Redesigning a minibinder against the urease accessory protein UreE

The target is UreE from Pseudomonadota, a protein that helps deliver nickel to urease.

Target sequence: MLILNQRTQQLATDSVALAYDERKRSRLKVTLASGAEAGIFLERGDHLHGGDKLAAEDGSAVVEILAAPEKLIEAIADSPLLFARAAYHLGNRHVPVQILPTENGGKLRFQTDHVLAEMVRGLGCSVSDAEAPFQPESGAYGGGHHHGDESATDLHNPGHGPHRSVPKIHEFKPR

The site is a helix running from about Pro80 to Asn92, together with the following loop of His94, Val95 and Pro96. It offers both nonpolar surface and exposed backbone for hydrogen bonding.

The starting binder has 63 residues: MDYEGMSFDEQLFELAGEAIRTVREDPSEAARRNAAAALRIIGRILREHPDVAERVKAEFLRQ

Computed backbone of the complex, before any changes:
Amino acid sequence: MLILNQRTQQLATDSVALAYDERKRSRLKVTLASGAEAGIFLERGDHLHGGDKLAAEDGSAVVEILAAPEKLIEAIADSPLLFARAAYHLGNRHVPVQILPTENGGKLRFQTDHVLAEMVRGLGCSVSDAEAPFQPESGAYGGGHHHGDESATDLHNPGHGPHRSVPKIHEFKPR
Amino acid sequence: MDYEGMSFDEQLFELAGEAIRTVREDPSEAARRNAAAALRIIGRILREHPDVAERVKAEFLRQ
């Protein structure tokens, strides 16, 4: 069994697809794409994101973490103000929400919850089931893999670049 | 929706203020984090509405 306990930037030699709730765990046993068994051992509060790589302790492998598709609710806002309102109100429910801007609004994804689905539908969003990778908003603010000095009020920084890239623009970037 | 009868500017102003208060005062780190993400969206809208942006700065960011 491989022991995966160190983050790396090396090229991956193997991979494993994990859902969001699995990526939040600091210790789990997994079967890699190669069929090899591995144990992931991270510090408490350290979360895995799609694209993260872990080196085996013995140096025999580098494993890329993939965000497995999973069942979600998707809310679509067709205006910028509706999108901002929906993102704010979902955030006040203290649940993970993935925020995906589009040209004239955006998409919000969260784990299945019929009360939240009805709330955002009541705001004016179109709501449907989705099966997709889930990487909710956690980059610059969240747990043990970020800092909290991101501007909460972007009014003073009109030219402030969106320099933190890890979670915020995976789906926004032009292809 | 409890914003019926409010102009776009008034709705934007109130939403910005709610989000700013949550970032500053909510005891939940998850709520503060999510409100800050929503503020990035609100901030892009405010850049297109400088009169509302000035009101937001005057009312919520000086305190």

Its first helix lies against target Leu81, Arg85 and Tyr88, while its second spans the site from Pro80 to His94. All structures and outcomes here come from prediction rather than measurement, and real binding may differ.

1. If the binder takes on A31N, R40H and I41Y, its engagement with the target is predicted to weaken. Originally, binder Ala31 touches target His94, Arg40 pairs with target Glu137, and Ile41 rests on target Phe83 and Ala84. The mutant has no reliable placement. A lost salt bridge or crowding by the larger side chains could each be responsible.

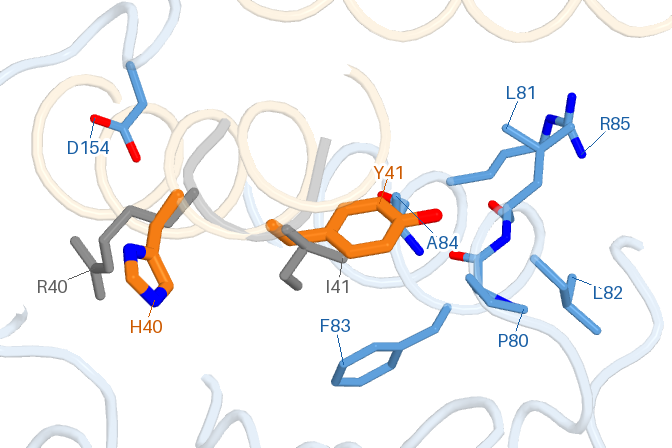
I41Y and R40H, overlaid on the earlier pose near target Phe83 and Ala84, with old side chains gray, new ones orange and target residues blue. These views use one predicted model apiece and draw its polar contacts as dashes; a bond that most other predictions lack is treated as absent in the text.

2. The predicted outcome of N34E with L61K is a large loss. Binder Asn34 sits against target Gly91 and hydrogen-bonds to the backbone of Val95, while binder Leu61 touches target Leu155. Both positions become charged, which may suit neither setting, and no convincing pose remains.

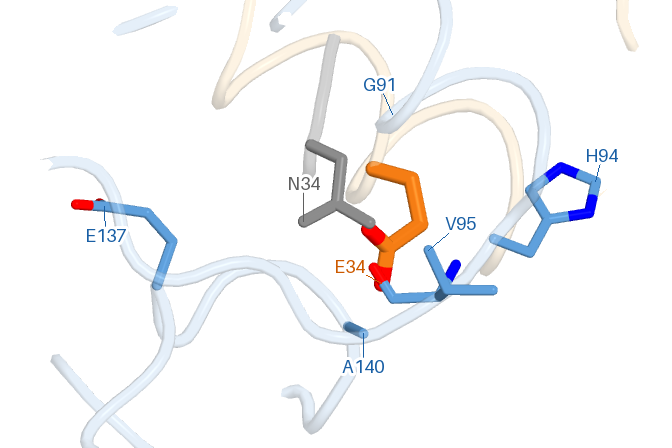
N34E near target Gly91, His94 and Val95.

3. For the mutant with N34H, A35E and R44A, the computed verdict is beneficial. Binder His34 keeps the asparagine's contacts, adds packing on target His94, Val95 and Pro96, and hydrogen-bonds to the His94 backbone too. Binder Glu35 retains the alanine's contact with target Tyr88 and reaches Gly91 and the Asn92 backbone. Ala44 gives up only a glancing contact with target Pro101, and the shifted pose brings binder Ile41 onto target Ile99. A fuller grip on the loop plausibly explains the gain, though the mutations share the credit. This becomes the running best.

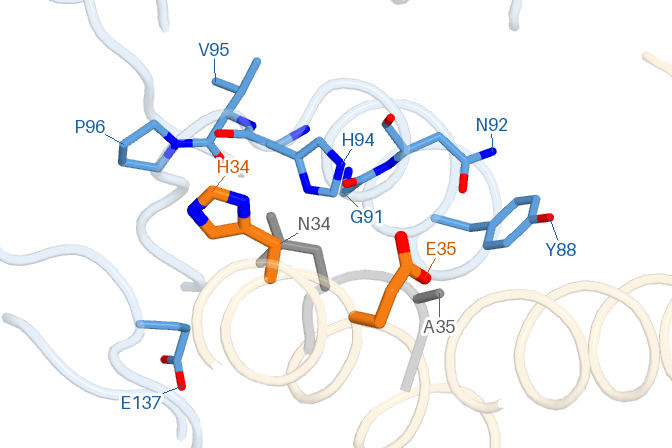
N34H and A35E beside target Tyr88, Asn92, His94, Val95 and Pro96.

4. With I41V, engagement will likely be impaired. Binder Val41 still meets target Phe83, Ala84 and Ile99 and adds Ala87, but the pose moves, separating binder Arg33 from target Gly139 and binder Glu35 from target Gly91. One carbon smaller, valine may need the helix to reseat to fill this nonpolar patch.

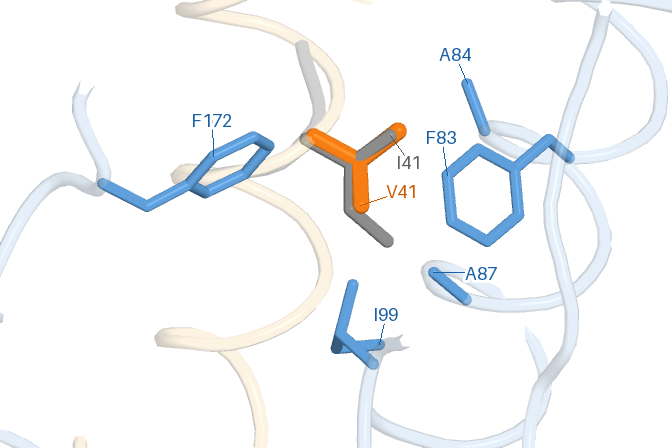
I41V with target Phe83, Ala84, Ala87 and Ile99, the old binder overlaid on the new pose.

5. G43L yields a predicted improvement. Binder Gly43 has no lasting contact, whereas leucine reaches target Phe172, outside the main site. Leucine also favors a helix more than glycine does, so it may steady the second helix. The shift costs binder His34 its bond to the target His94 backbone and binder Ala37 its contact with target Glu137, but the mutation is carried forward.

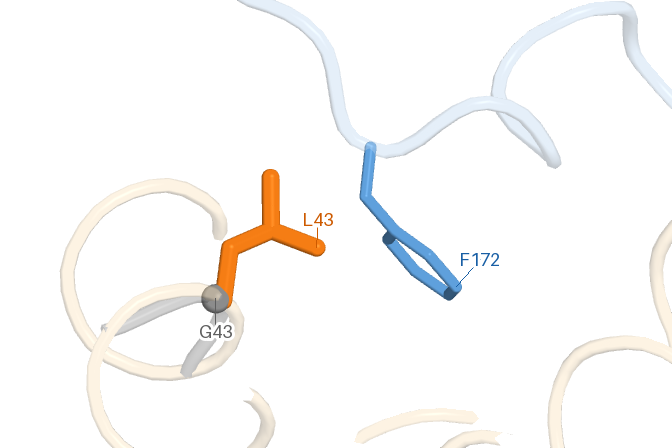
G43L and target Phe172, the old binder overlaid on the new pose.

6. Combining R24F and H34T is detrimental in the prediction. Binder Phe24 finds target Val166, where arginine had no steady partner. Binder Thr34 keeps target Gly91 and bonds to the Val95 backbone, but loses the histidine's packing on His94. A small, branched residue may cover this loop less well, although R24F could also contribute.

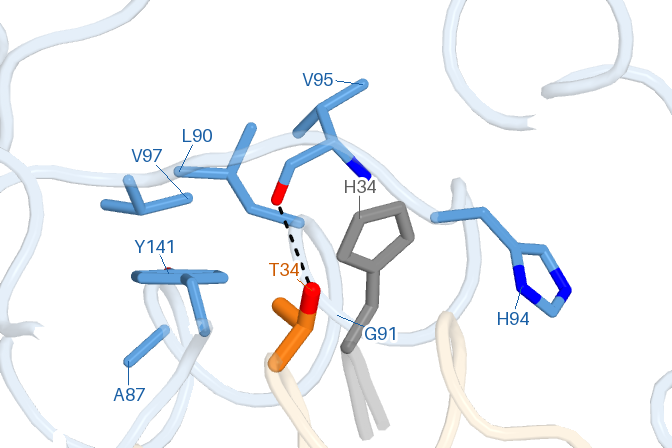
H34T beside target Gly91, His94 and Val95.

7. If the binder acquires R24E, E29D and I45K, engagement is expected to suffer badly. Binder positions 24 and 29 have no steady contacts to lose, but Ile45 lies on target Pro80. The mutant cannot be docked with confidence. Putting a charge against the nonpolar proline ring is a reasonable suspect, though the other mutations might disturb the binder's helices.

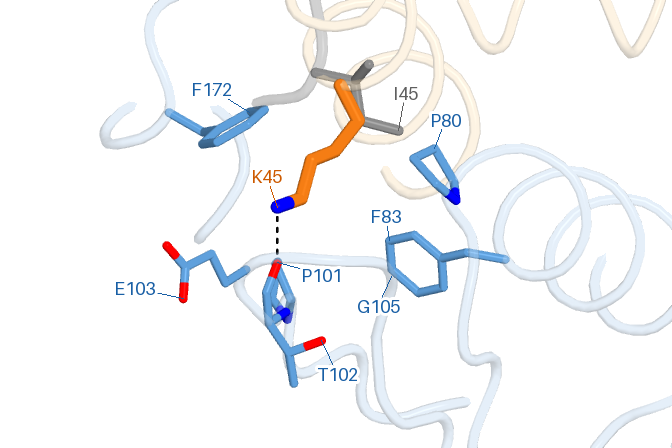
I45K near target Pro80 and Phe83.

8. The computed result of T22V, E35R and I41Y is a steep decline. Valine lacks the hydroxyl with which binder Thr22 bonds to target Tyr88. Arginine reverses the charge of binder Glu35, also beside Tyr88, and tyrosine adds bulk where binder Ile41 meets target Phe83 and Ala84. With no dependable pose, these effects cannot be separated.

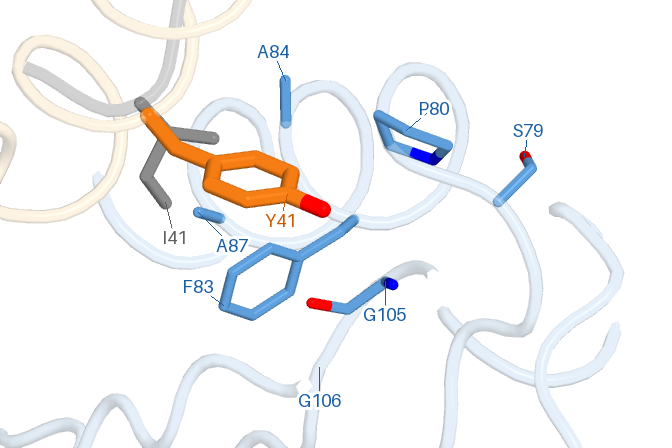
I41Y overlaid on the earlier pose, near target Phe83, Ala84 and Ala87.

9. The D26E and S28D mutant earns a favorable prediction. Both positions lie in the binder's loop between these helices: residue 26 only grazes target His94 before and after, and residue 28 has no steady contact. The pose shifts, however, bringing binder Ala31 onto target His94 and binder His34 onto target Pro96, while binder Glu35 leaves target Tyr88 and hydrogen-bonds to His94. The benefit seems indirect, perhaps because Asp28 caps the start of the second helix. Both mutations join the running best.

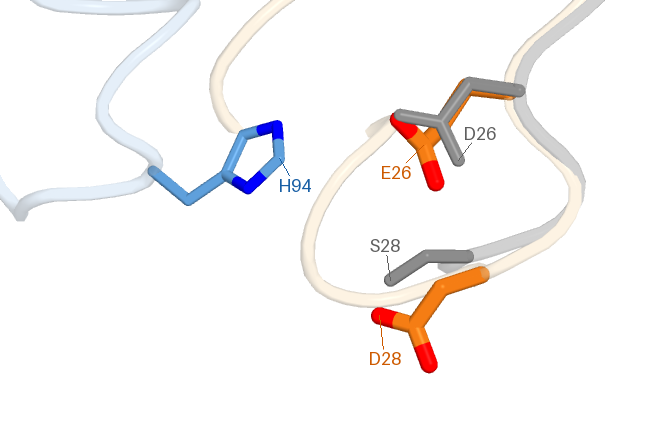
D26E and S28D near target His94, the old binder overlaid on the new pose.

10. With A19L, engagement will likely be severely impaired. Binder Ala19, on the first helix, sits against target Tyr88, and with leucine there the complex has no trustworthy arrangement. The space by the ring probably admits a methyl group but not a much larger side chain.

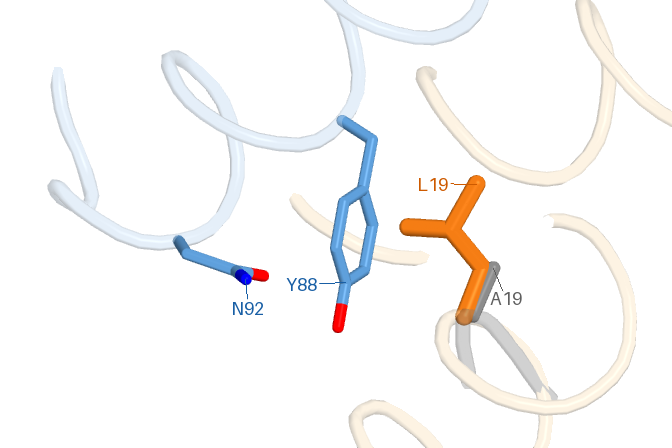
A19L overlaid on the earlier pose, beside target Tyr88 and Asn92.

11. The predicted outcome of E35D is a loss. Binder Glu35 both packs against and hydrogen-bonds to target His94, whereas aspartate keeps only the bond, in a shifted pose. Since the charge is unchanged, glutamate's extra methylene seems to provide useful reach and contact surface.

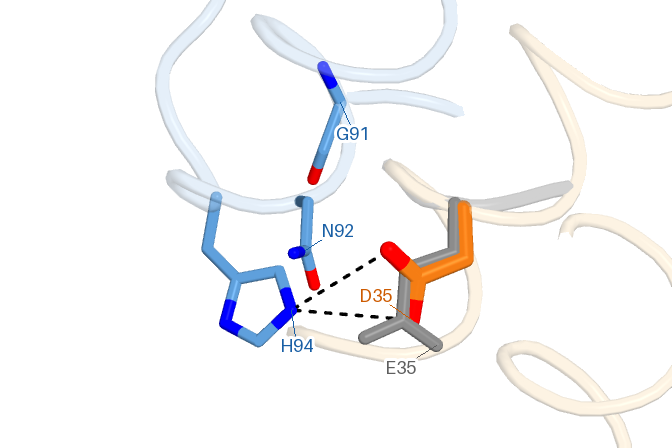
E35D with target Gly91, Asn92 and His94, the old binder overlaid on the new pose.

12. For I45L, the computed verdict is beneficial. Binder residue 45 rests on target Pro80 either way, so the contacts do not explain the gain. Leucine's different branching or stronger helix preference may help as the pose adjusts. It is carried forward.

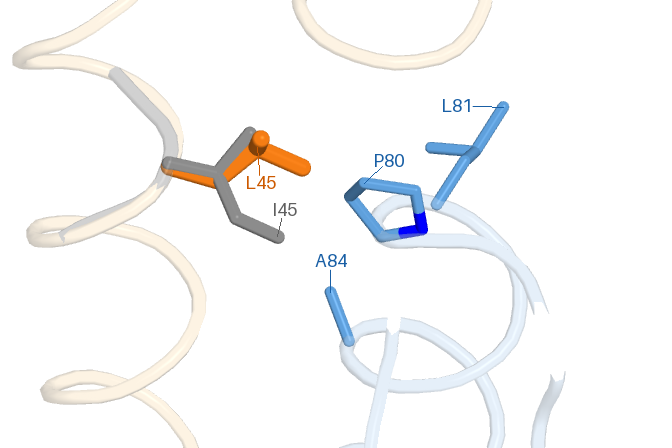
I45L with target Pro80, Leu81 and Ala84, the old binder overlaid on the new pose.

13. If this new running best takes on E35D, engagement is again predicted to weaken. Binder Asp35 bonds to target His94 but lacks glutamate's packing. The shift brings binder Thr22 against target Tyr88 and binder Arg33 against target Gly139, while binder Ala38 leaves target Ala87. The repeat supports the inference that length matters here.

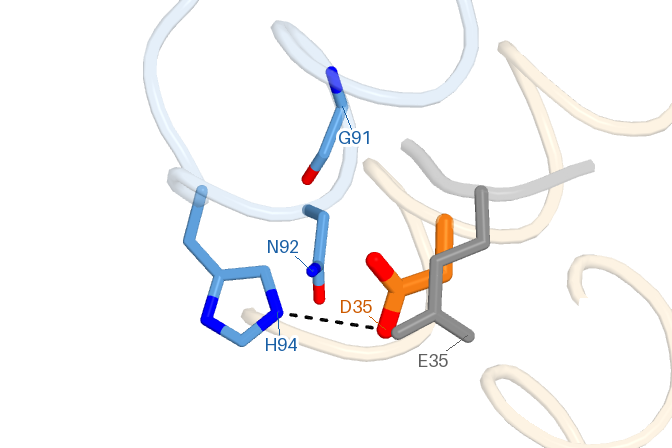
E35D beside target Gly91, Asn92 and His94.

14. Together, H34N, E35A and I41V bring a large predicted loss. Binder Asn34 touches only target Gly91, giving up the histidine's hold on His94, Val95 and Pro96. Binder Ala35 lets go of target His94, and binder Val41 keeps target Phe83 and Ala84 but loses Ala87 and Ile99. New contacts of binder Ala38 with target Tyr88 and binder Leu45 with target Leu81 apparently cannot make up for loosening both the loop and the nonpolar patch.

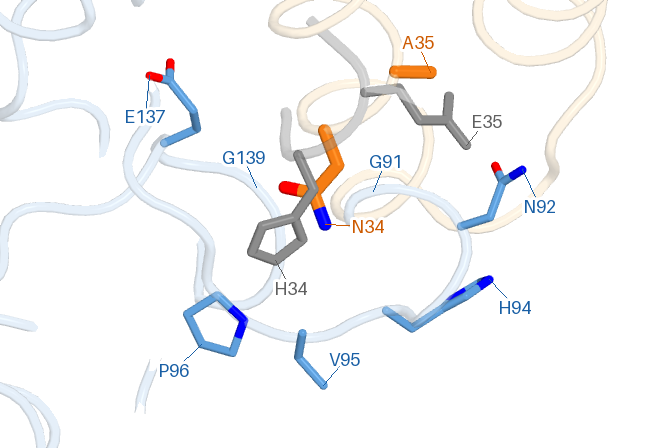
H34N and E35A near target Gly91, His94, Val95 and Pro96.

15. The mutant with L15F and R24T is computed to be strongly detrimental. Binder Leu15 nestles among target Ala84, Arg85 and Tyr88, while binder Arg24 has no steady partner. No credible pose survives. A rigid phenyl ring may not fit the leucine's space, but an effect of R24T cannot be excluded.

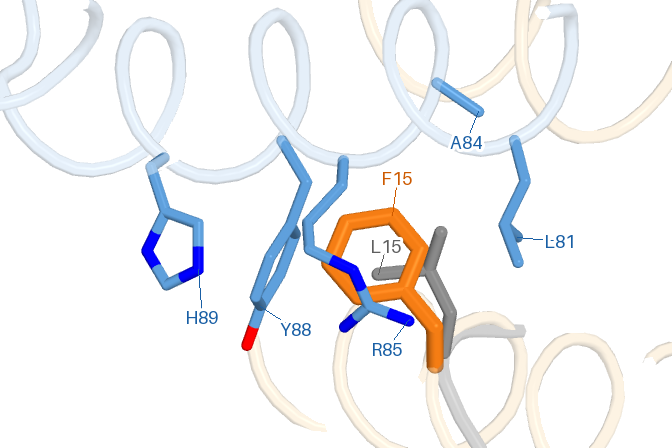
L15F overlaid on the earlier pose, among target Ala84, Arg85 and Tyr88.

16. With I41Y alone, engagement is expected to fall sharply. Binder Ile41 covers target Phe83, Ala84, Ala87 and Ile99. Tyrosine loses Ala87 and extends to Pro101 as the pose shifts, suggesting that it is too large for this patch. It may therefore have contributed to the losses in mutants 1 and 8.

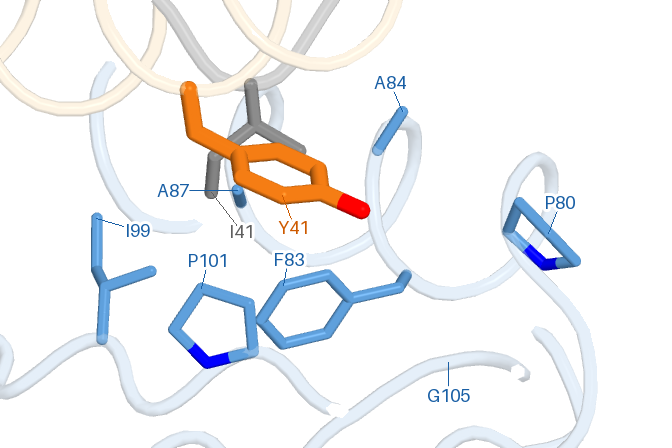
I41Y with target Phe83, Ala84, Ala87, Ile99 and Pro101.

The best design overall is mutant 12, which carries D26E, S28D, N34H, A35E, G43L, R44A and I45L. It is predicted to engage the target far better than the start, with a confidently modelled interface.

Final sequence: MDYEGMSFDEQLFELAGEAIRTVREEPDEAARRHEAAALRIILALLREHPDVAERVKAEFLRQ

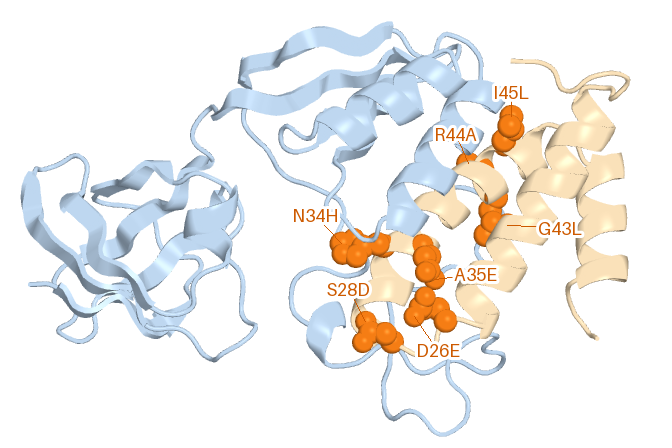
The final complex, with the target pale blue, the binder pale orange and side chains that differ from the start as orange spheres.

Against this target, the predictions favor close-fitting aliphatic side chains along the helix and polar ones of sufficient reach at the loop. On the binder's first helix, Phe8, Gln11 and Leu12 cover target Leu81, while Leu15, Glu18, a small Ala19 and the hydroxyl of Thr22 surround target Tyr88. On the second, isoleucine at 41 best suits target Phe83, Ala84, Ala87 and Ile99, and leucine at 45 suits target Pro80. The target's His94 to Pro96 loop appears to prefer histidine at binder position 34, for packing and a backbone hydrogen bond, and glutamate at 35. Leucine at 43 and the Glu26 and Asp28 pair are also favored, possibly as support for the binder's shape.

The predictions argue against leucine at binder position 19, valine or tyrosine at 41, and aspartate at 35. Less certainly, because they appear only in combinations, they also disfavor phenylalanine at 15, lysine at 45 and replacing the histidine at 34.